# Shaping a nanobody against an ASCH domain-containing protein

The target is an ASCH domain-containing protein, or possibly one domain of it: MKTLKFKPYFFEPLRSRKKMSTIRKSDKGLKKGDLVECWFEGTGFCLLRVVRRVEQVKFKDLKHNHAWFEGYRHVDLLKHELKSIYPDICGDTVLFQIIFERPTLPLQPFKIK

The starting binder is a nanobody of 123 residues: QVKLEESGGGSVQAGGSLRLSCAASGHTFRIYAMGWFRQVPGKEREGVARIIFSTGRTWYADSVRDRFTISQDNAKNTVYLQMNSLKLEDTAIYYCTLVVFDPEDPDVLKAVWGQGTQVTVSS

Predicted structure:
């Protein structure tokens, strides 16, 4: 099972689907169709997501549509957040936007008595 | 409230075997997965083994692959970790984990952790 870690403050945006992607410095070995467990550090909560696609993009080429998937109205807010996360980021830095969708079928777990 | 009862820990010589057990009881929850993490004091927890309850699909850390086997007994809501060919580096506190579906939001999961069981491997 593939996993990703998130800061706790991303739980509600991802849960509500205001945030539908994550941007990382690698593709994390993820590809279309992968089921991913999204864990929120220190919370004990996880969201199940399916990778819809992985897009490569340079930092300087980030546009409004990339920001929209990340839950931002303006690309300058996304770029500010990324500079905070990756202090050495520059215009030519290659990034990977991992775009999620909800699983289409629920898993059928066993019940606890 | 869900409770986890862990057992089977202790001391063993290198090359020996131990079997850990973890039984889940309590409120009606849908189980997604059960498994084991371990922690050496001063280090981060690492995943050891996990089983997805609906499919029986297993996962193992590379350091324990082919030596450890996770299995489930659905009638008892219990998982077992059979640990063979134990090494000094397997010494750690082993934590049972239970992952359940949230009843209100089906793509949300919640982890419940056991108290931990000491496993000590000596030469």
């Amino acid at each position: 099972m593939k996993t990703l870690k998130f800061k706790p403050y991303f739980f509600e945006p991802l849960r509500s689907r205001k945030k539908m992607s994550t941007i990382r410095k690698s593709d994390k070995g993820l590809k279309k169709g992968d089921l991913v467990e999204c864990w929120f550090e220190g919370t004990g909560f996880c969201l199940l997501r399916v990778v819809r696609r992985v897009e490569q993009v340079k930092f300087k080429d980030l546009k409004h549509n990339h920001a929209w998937f990340e839950g931002y109205r303006h690309v300058d807010l996304l770029k500010h957040e990324l500079k905070s996360i990756y202090p050495d980021i520059c215009g030519d830095t290659v990034l990977f936007q991992i775009i999620f969708e909800r699983p289409t079928l629920p898993l059928q777990p066993f019940k606890i008595k | 409230q869900v409770k986890l009862e862990e057992s089977g820990g202790g001391s063993v010589q290198a090359g020996g075997s131990l079997r850990l057990s973890c039984a889940a009881s309590g409120h009606t929850f849908r189980i997604y997965a059960m498994g084991w993490f371990r922690q050496v004091p001063g280090k981060e927890r690492e995943g050891v083994a996990r089983i997805i309850f609906s499919t029986g699909r297993t996962w193992y850390a590379d350091s324990v692959r082919d030596r450890f086997t996770i299995s489930q007994d659905n009638a008892k809501n219990t998982v077992y970790l059979q640990m063979n060919s134990l090494k000094l580096e397997d010494t750690a506190i082993y934590y049972c984990t239970l992952v359940v579906f949230d009843p209100e939001d089906p793509d949300v999961l919640k982890a419940v952790w056991g108290q931990g069981t000491q496993v000590t491997v000596s030469s």

The site centres on target strands carrying E37, W39 and F45 through R49. Beside them lie the helical residues F11 and R15, and loop residues that include M1, G44 and a stretch from R102 to I112. Numbering runs sequentially along each chain and follows no antibody scheme.

All structures and binding effects here are computed predictions, and none is a laboratory measurement. Each step is compared with the current lead, the best design up to that point.

## 1. F53I

Binder F53, in CDR2, has no steady contact with the target. Will F53I let the binder engage more strongly?

Result: No, less strongly, by prediction, so the starting design remains the lead. The isoleucine does rest against target F110, and the contacts leave the decline unexplained.

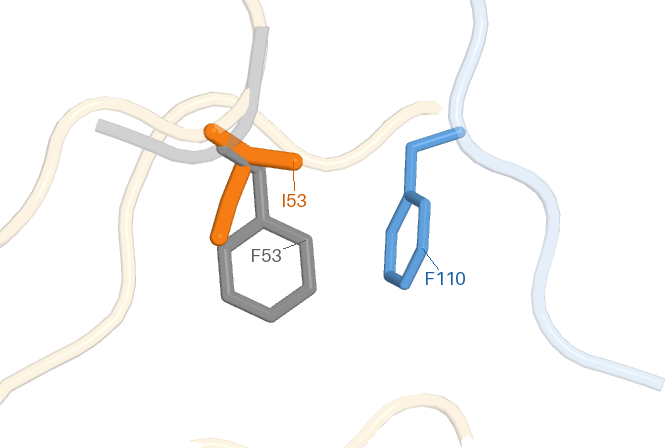
F53I near target F110, with the old side chain in gray, the new one in orange and target residues in blue. Here and below, any dashes link polar atoms that lie close in one sampled model; the text counts only contacts that most of the models share.

## 2. R30W

Binder R30, in CDR1, lies against target P109. Is the R30W variant predicted to bind more strongly?

Result: No, it appears to bind more weakly, and R30 stays. Tryptophan spreads across target P109, F110 and K111, so wider contact is not enough. A flexible, charged side chain may suit this loop better than a rigid ring.

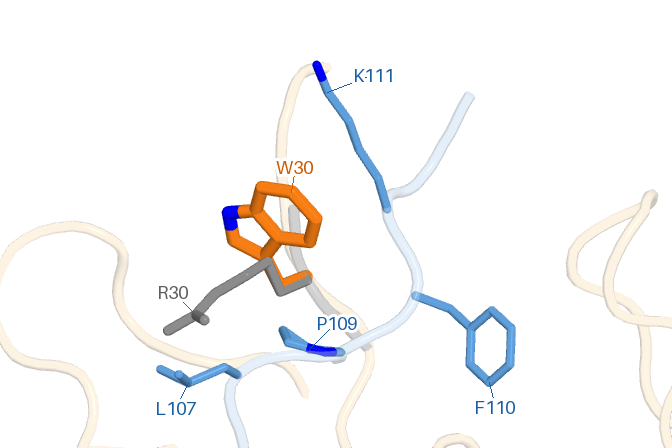
R30W beside target L107, P109, F110 and K111.

## 3. R50H

Binder R50, in CDR2, forms a salt bridge with target E37. After R50H, does predicted binding go down?

Result: Yes, it goes down sharply, and the swap is dropped. The variant cannot be placed on the target with confidence. Histidine is shorter and mostly uncharged, so it probably cannot replace arginine as the glutamate's partner.

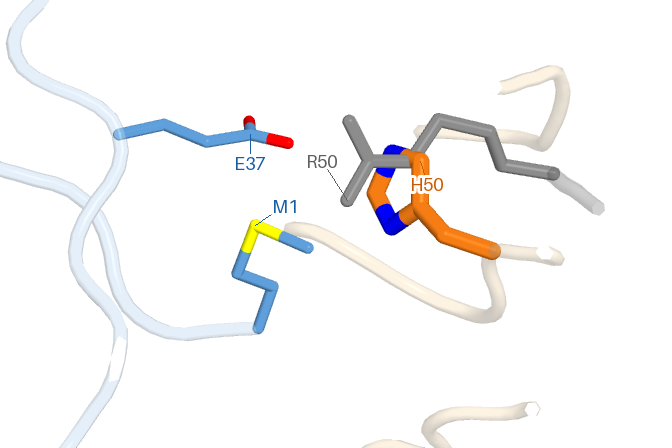
R50H with target M1 and E37.

## 4. Y32D/S54F

Binder Y32, in CDR1, hydrogen-bonds to target E37 and packs against E37 and L48. S54, in CDR2, makes no lasting contact. Does Y32D/S54F reduce predicted binding?

Result: Yes, it reduces it greatly, and neither swap is kept. No reliable binding geometry emerges. An aspartate near target E37 could be repelled, but this step cannot separate the two swaps.

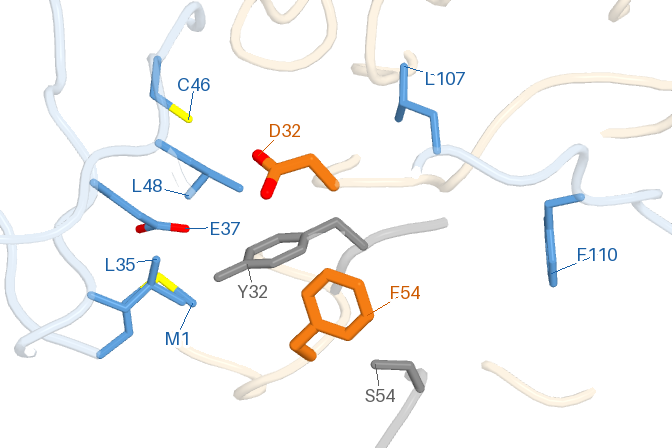
Y32D/S54F amid target residues including E37, L48 and F110.

## 5. A111L

Binder A111, in CDR3, sits against target W39 and G44 and shares a backbone hydrogen bond with G44. Will A111L let the binder engage more strongly?

Result: Yes, more strongly in the prediction, and this becomes the current lead. Leucine keeps the same partners and the backbone bond. Its larger nonpolar side chain probably covers the tryptophan ring more fully.

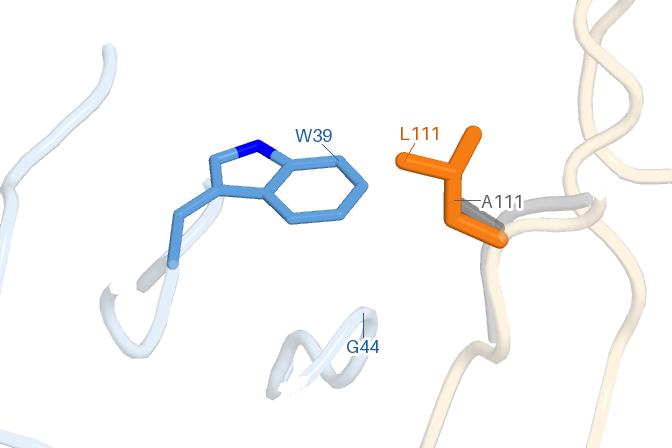
A111L with target W39 and G44.

## 6. F101G

Binder F101, in CDR3, packs against target L107. Is the F101G variant predicted to bind more strongly?

Result: No, it appears to bind far more weakly, so F101 stays. Glycine only grazes target L107. Binder V2 also loses target I112, binder I31 loses its backbone bond to target F110, and binder V99 leaves target W39. Such scattered losses suggest that the ring helps hold the binder's loops in position.

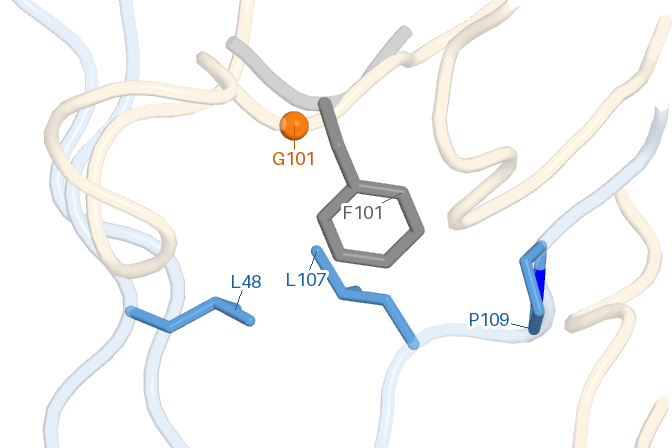
F101G near target L48, L107 and P109.

## 7. L98Y/V99I

In CDR3, binder L98 just brushes target I112, while V99 rests on target W39. After L98Y/V99I, does predicted binding go down?

Result: Yes, it falls steeply, and both swaps are discarded. The new residues make much the same contacts, but binder V2 loses target I112 and binder I31 loses its backbone bond to target F110. Added bulk may disturb the neighbouring loop, though neither swap can be singled out.

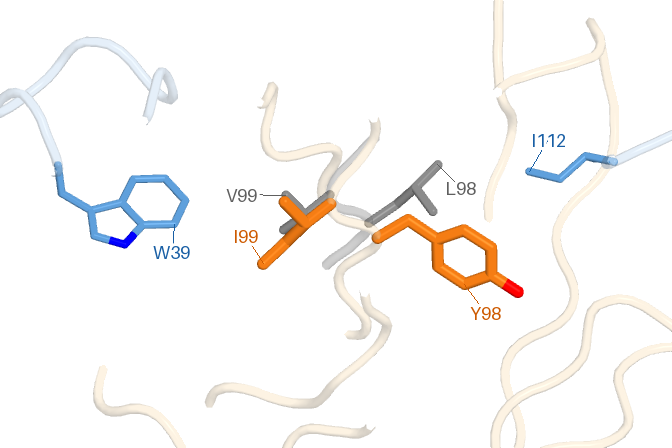
L98Y/V99I with target W39 and I112.

## 8. D107T

Binder D107, in CDR3, makes a backbone hydrogen bond with target L48 and salt bridges with target R49 and R102. Does D107T reduce predicted binding?

Result: No, it increases it, and the current lead now carries D107T/A111L. Threonine keeps the backbone bond, hydrogen-bonds to target R49 and packs on target P103. The gain comes even though binder D105 loses its salt bridge to target R15 and binder V108 leaves target F11. Exposed salt bridges often contribute little, and a compact residue offering both a hydroxyl and a methyl group may fit better here.

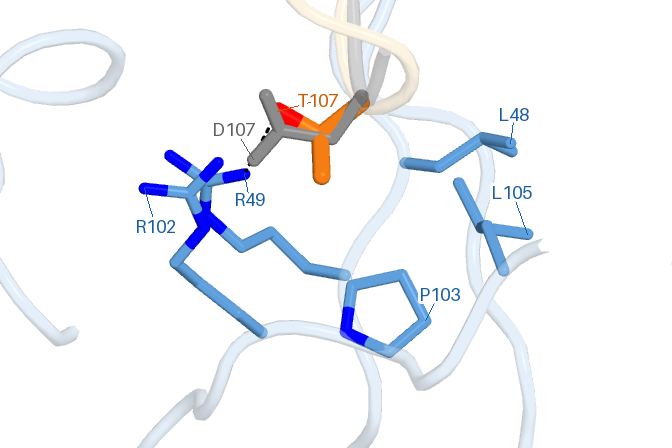
D107T among target L48, R49, R102, P103 and L105.

## 9. T107E

Binder T107 now bonds to the target's L48 backbone and to R49, and touches P103. Will T107E let the binder engage more strongly?

Result: No, less strongly, as modelled, and threonine stays. Glutamate keeps the backbone bond and forms a salt bridge with target R49, but gives up P103. Binder D105 switches from target R102 to R15. Both acids trail threonine, which suggests that close fit matters more than charge at this position.

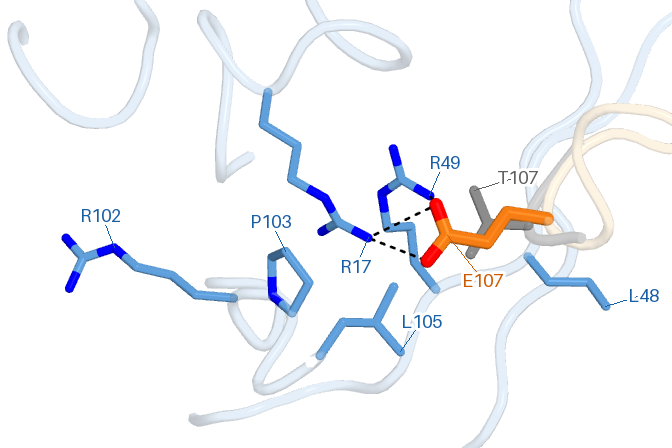
T107E near target residues including L48, R49, R102 and P103.

## 10. L109K

Binder L109, in CDR3, shares a backbone hydrogen bond with target C46 and packs against C46 and L48. Is the L109K variant predicted to bind more strongly?

Result: No, it appears to bind much more weakly, and it is set aside. Its position on the target is uncertain. Burying a charge against this nonpolar patch is probably costly.

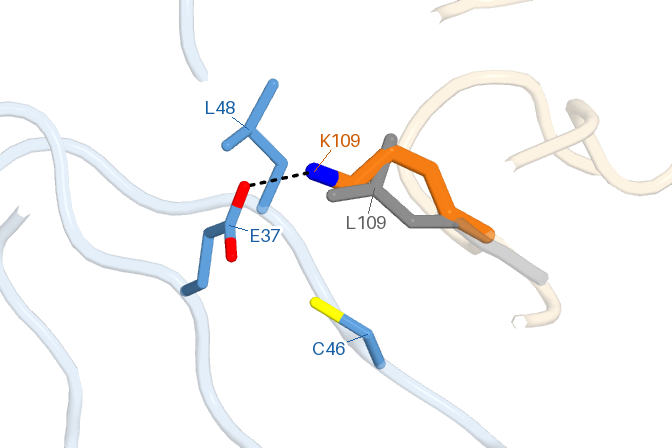
L109K with target E37, C46 and L48.

## 11. Y32G/P106M

Binder Y32 still meets target E37 and L48, while P106, in CDR3, only skims L48. After Y32G/P106M, does predicted binding go down?

Result: Yes, it drops a long way, and the lead is unchanged. No trustworthy complex is predicted. Glycine removes the ring and its hydroxyl, and replacing proline may loosen CDR3, so either swap could be responsible.

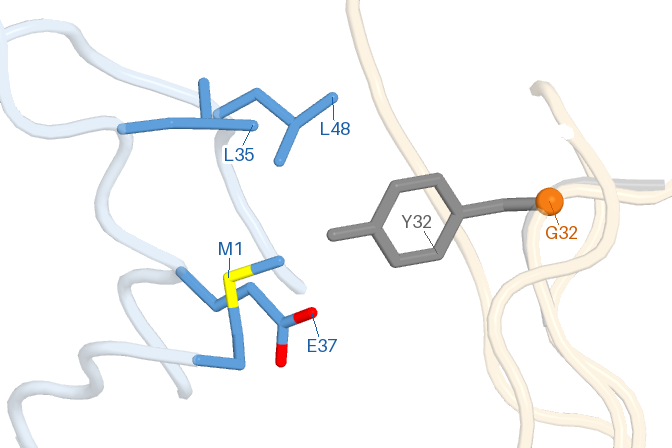
Y32G near target M1, L35, E37 and L48, with the variant laid onto the earlier design's pose.

## 12. Y32D

This time binder Y32, the partner of target E37 and L48, changes alone. Does Y32D reduce predicted binding?

Result: Yes, it reduces it severely, so tyrosine stays. Again the binder has no dependable placement. This swap is damaging without S54F, probably because it removes tyrosine's packing and hydrogen bond. Repulsion from target E37 may add to the cost.

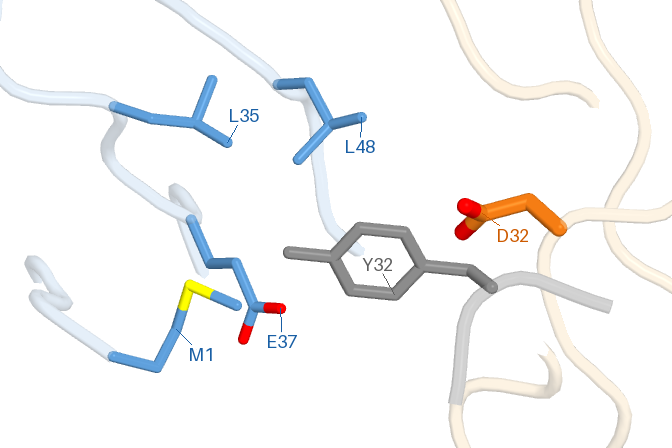
Y32D with target M1, L35, E37 and L48.

## 13. F29Q/D105P

In the current lead, binder F29, in CDR1, packs on target I112 and bonds to its backbone. Binder D105, in CDR3, forms a salt bridge with target R102. Will F29Q/D105P let the binder engage more strongly?

Result: No, far less strongly, by prediction, and neither swap goes forward. The modelled arrangement is unreliable. Losing the ring, losing the charge and constraining the backbone with proline are all plausible causes.

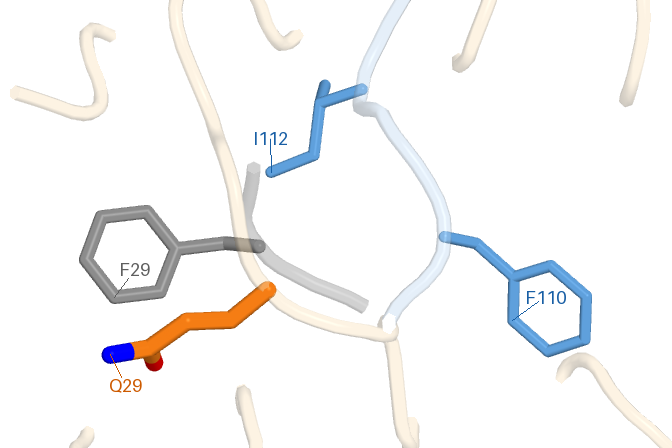
F29Q near target F110 and I112, with the variant laid onto the earlier design's pose.

## 14. F29S/I31Q

Binder F29 and I31, both in CDR1, lie against target I112, and F29 also bonds to its backbone. Is the F29S/I31Q variant predicted to bind more strongly?

Result: No, it appears to bind far more weakly, and the lead stands. Neither new residue holds a steady contact, and binder V99 loses target W39. Nonpolar side chains may be needed to seat CDR1, though the two swaps' separate effects are unknown.

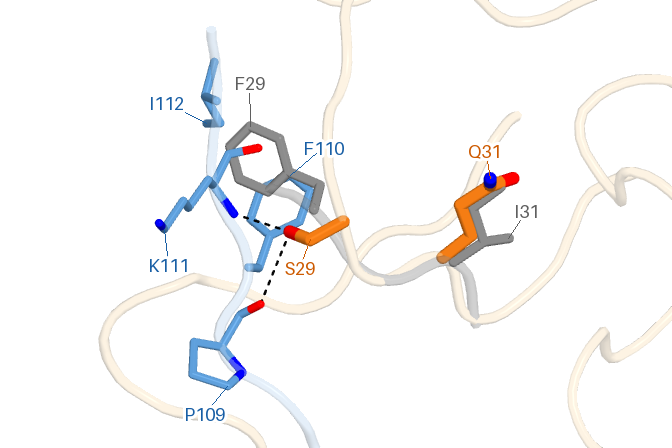
F29S/I31Q beside target P109, F110, K111 and I112.

## 15. L109F

Binder L109 lies on target C46 and L48, with its backbone bonded to C46. After L109F, does predicted binding go down?

Result: Yes, it goes down, and leucine stays. Phenylalanine keeps the backbone bond and packs on target L48, L107 and F110, but the binder shifts. Binder V99 gains target I112 and binder V108 gains target F11 and F45, while binder Y32 loses both E37 and L48. Taken with the lysine result, this suggests a place for a nonpolar residue of moderate size.

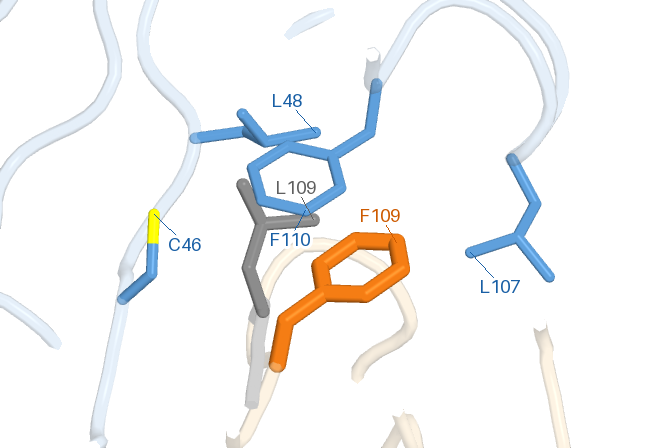
L109F among target C46, L48, L107 and F110.

## 16. I52W/V108F

Binder I52, in CDR2, makes only glancing contact with target M1 and E37. Binder V108, in CDR3, rests on target R15 and L47. Does I52W/V108F reduce predicted binding?

Result: No, it increases it, and both swaps join the current lead. W52 packs on target M1 and hydrogen-bonds to E37, as its ring NH allows. F108 reaches target F11 and F45 while keeping R15 and L47. Both rings plausibly fill spare room, but the gain belongs to the pair.

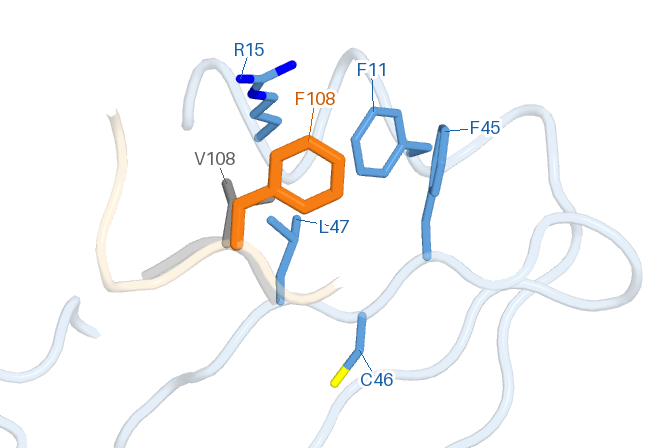
V108F among target F11, R15, F45, C46 and L47.

## 17. Y32S

Binder Y32 packs on target E37 and L48 and, like W52, hydrogen-bonds to E37. Will Y32S let the binder engage more strongly?

Result: No, much less strongly in the prediction, and tyrosine is retained. Serine makes no stable contact. Binder W52 loses its bond to target E37, V99 leaves target W39, and T107 loses a hydrogen bond it makes to target R102 in this lead. A hydroxyl seems insufficient without the ring's reach and packing.

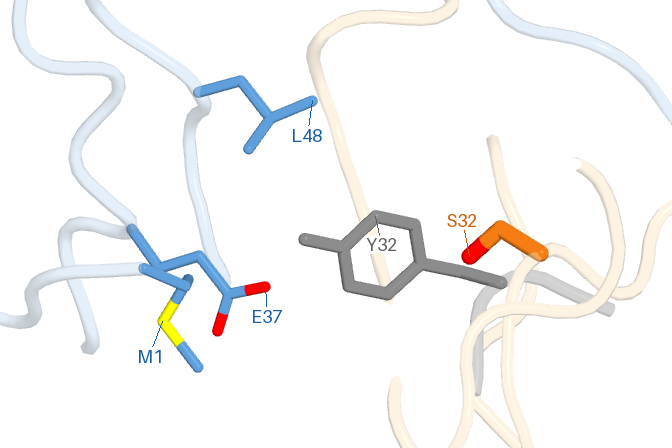
Y32S with target M1, E37 and L48.

## What this target wants from a binder

The best design comes from step 16 and carries I52W/D107T/V108F/A111L. It is predicted to bind far better than the starting nanobody, with a confidently modelled interface.

Its sequence is: QVKLEESGGGSVQAGGSLRLSCAASGHTFRIYAMGWFRQVPGKEREGVARIWFSTGRTWYADSVRDRFTISQDNAKNTVYLQMNSLKLEDTAIYYCTLVVFDPEDPTFLKLVWGQGTQVTVSS

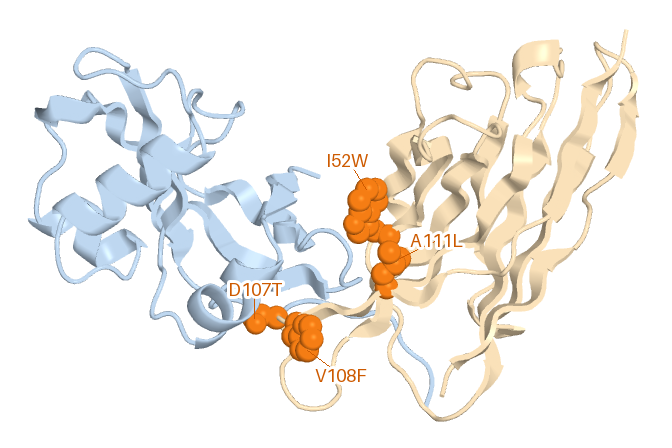
The whole final complex, with the target in pale blue, the binder in pale orange and side chains that differ from the start as orange spheres.

The predictions favor a CDR3 that runs along the target's strand, with backbone hydrogen bonds from binder positions 107, 109 and 111 to target L48, C46 and G44. They favor threonine over an acid at 107, and leucine at both 109 and 111. Binder V99 helps L111 cover target W39, and binder F108 occupies the patch formed by target F11, R15, F45 and L47.

Around target E37, they favor a long positive side chain at binder position 50 and a tyrosine at 32. W52 adds another hydrogen bond there, although its benefit is seen only together with F108. Binder F101 and the nonpolar pair F29 and I31 also appear worth keeping, perhaps as supports for the loops, though they are not among the final design's main contacts.

The predictions argue against shrinking binder Y32 or F101, replacing R50 with histidine, putting lysine or phenylalanine at 109, or enlarging 98 and 99 together. Extra contact with target F110 brings no gain in the swaps at binder positions 30, 53 and 109. Added bulk is favored where it extends existing packing and leaves the backbone pairing and the contacts with target E37 intact.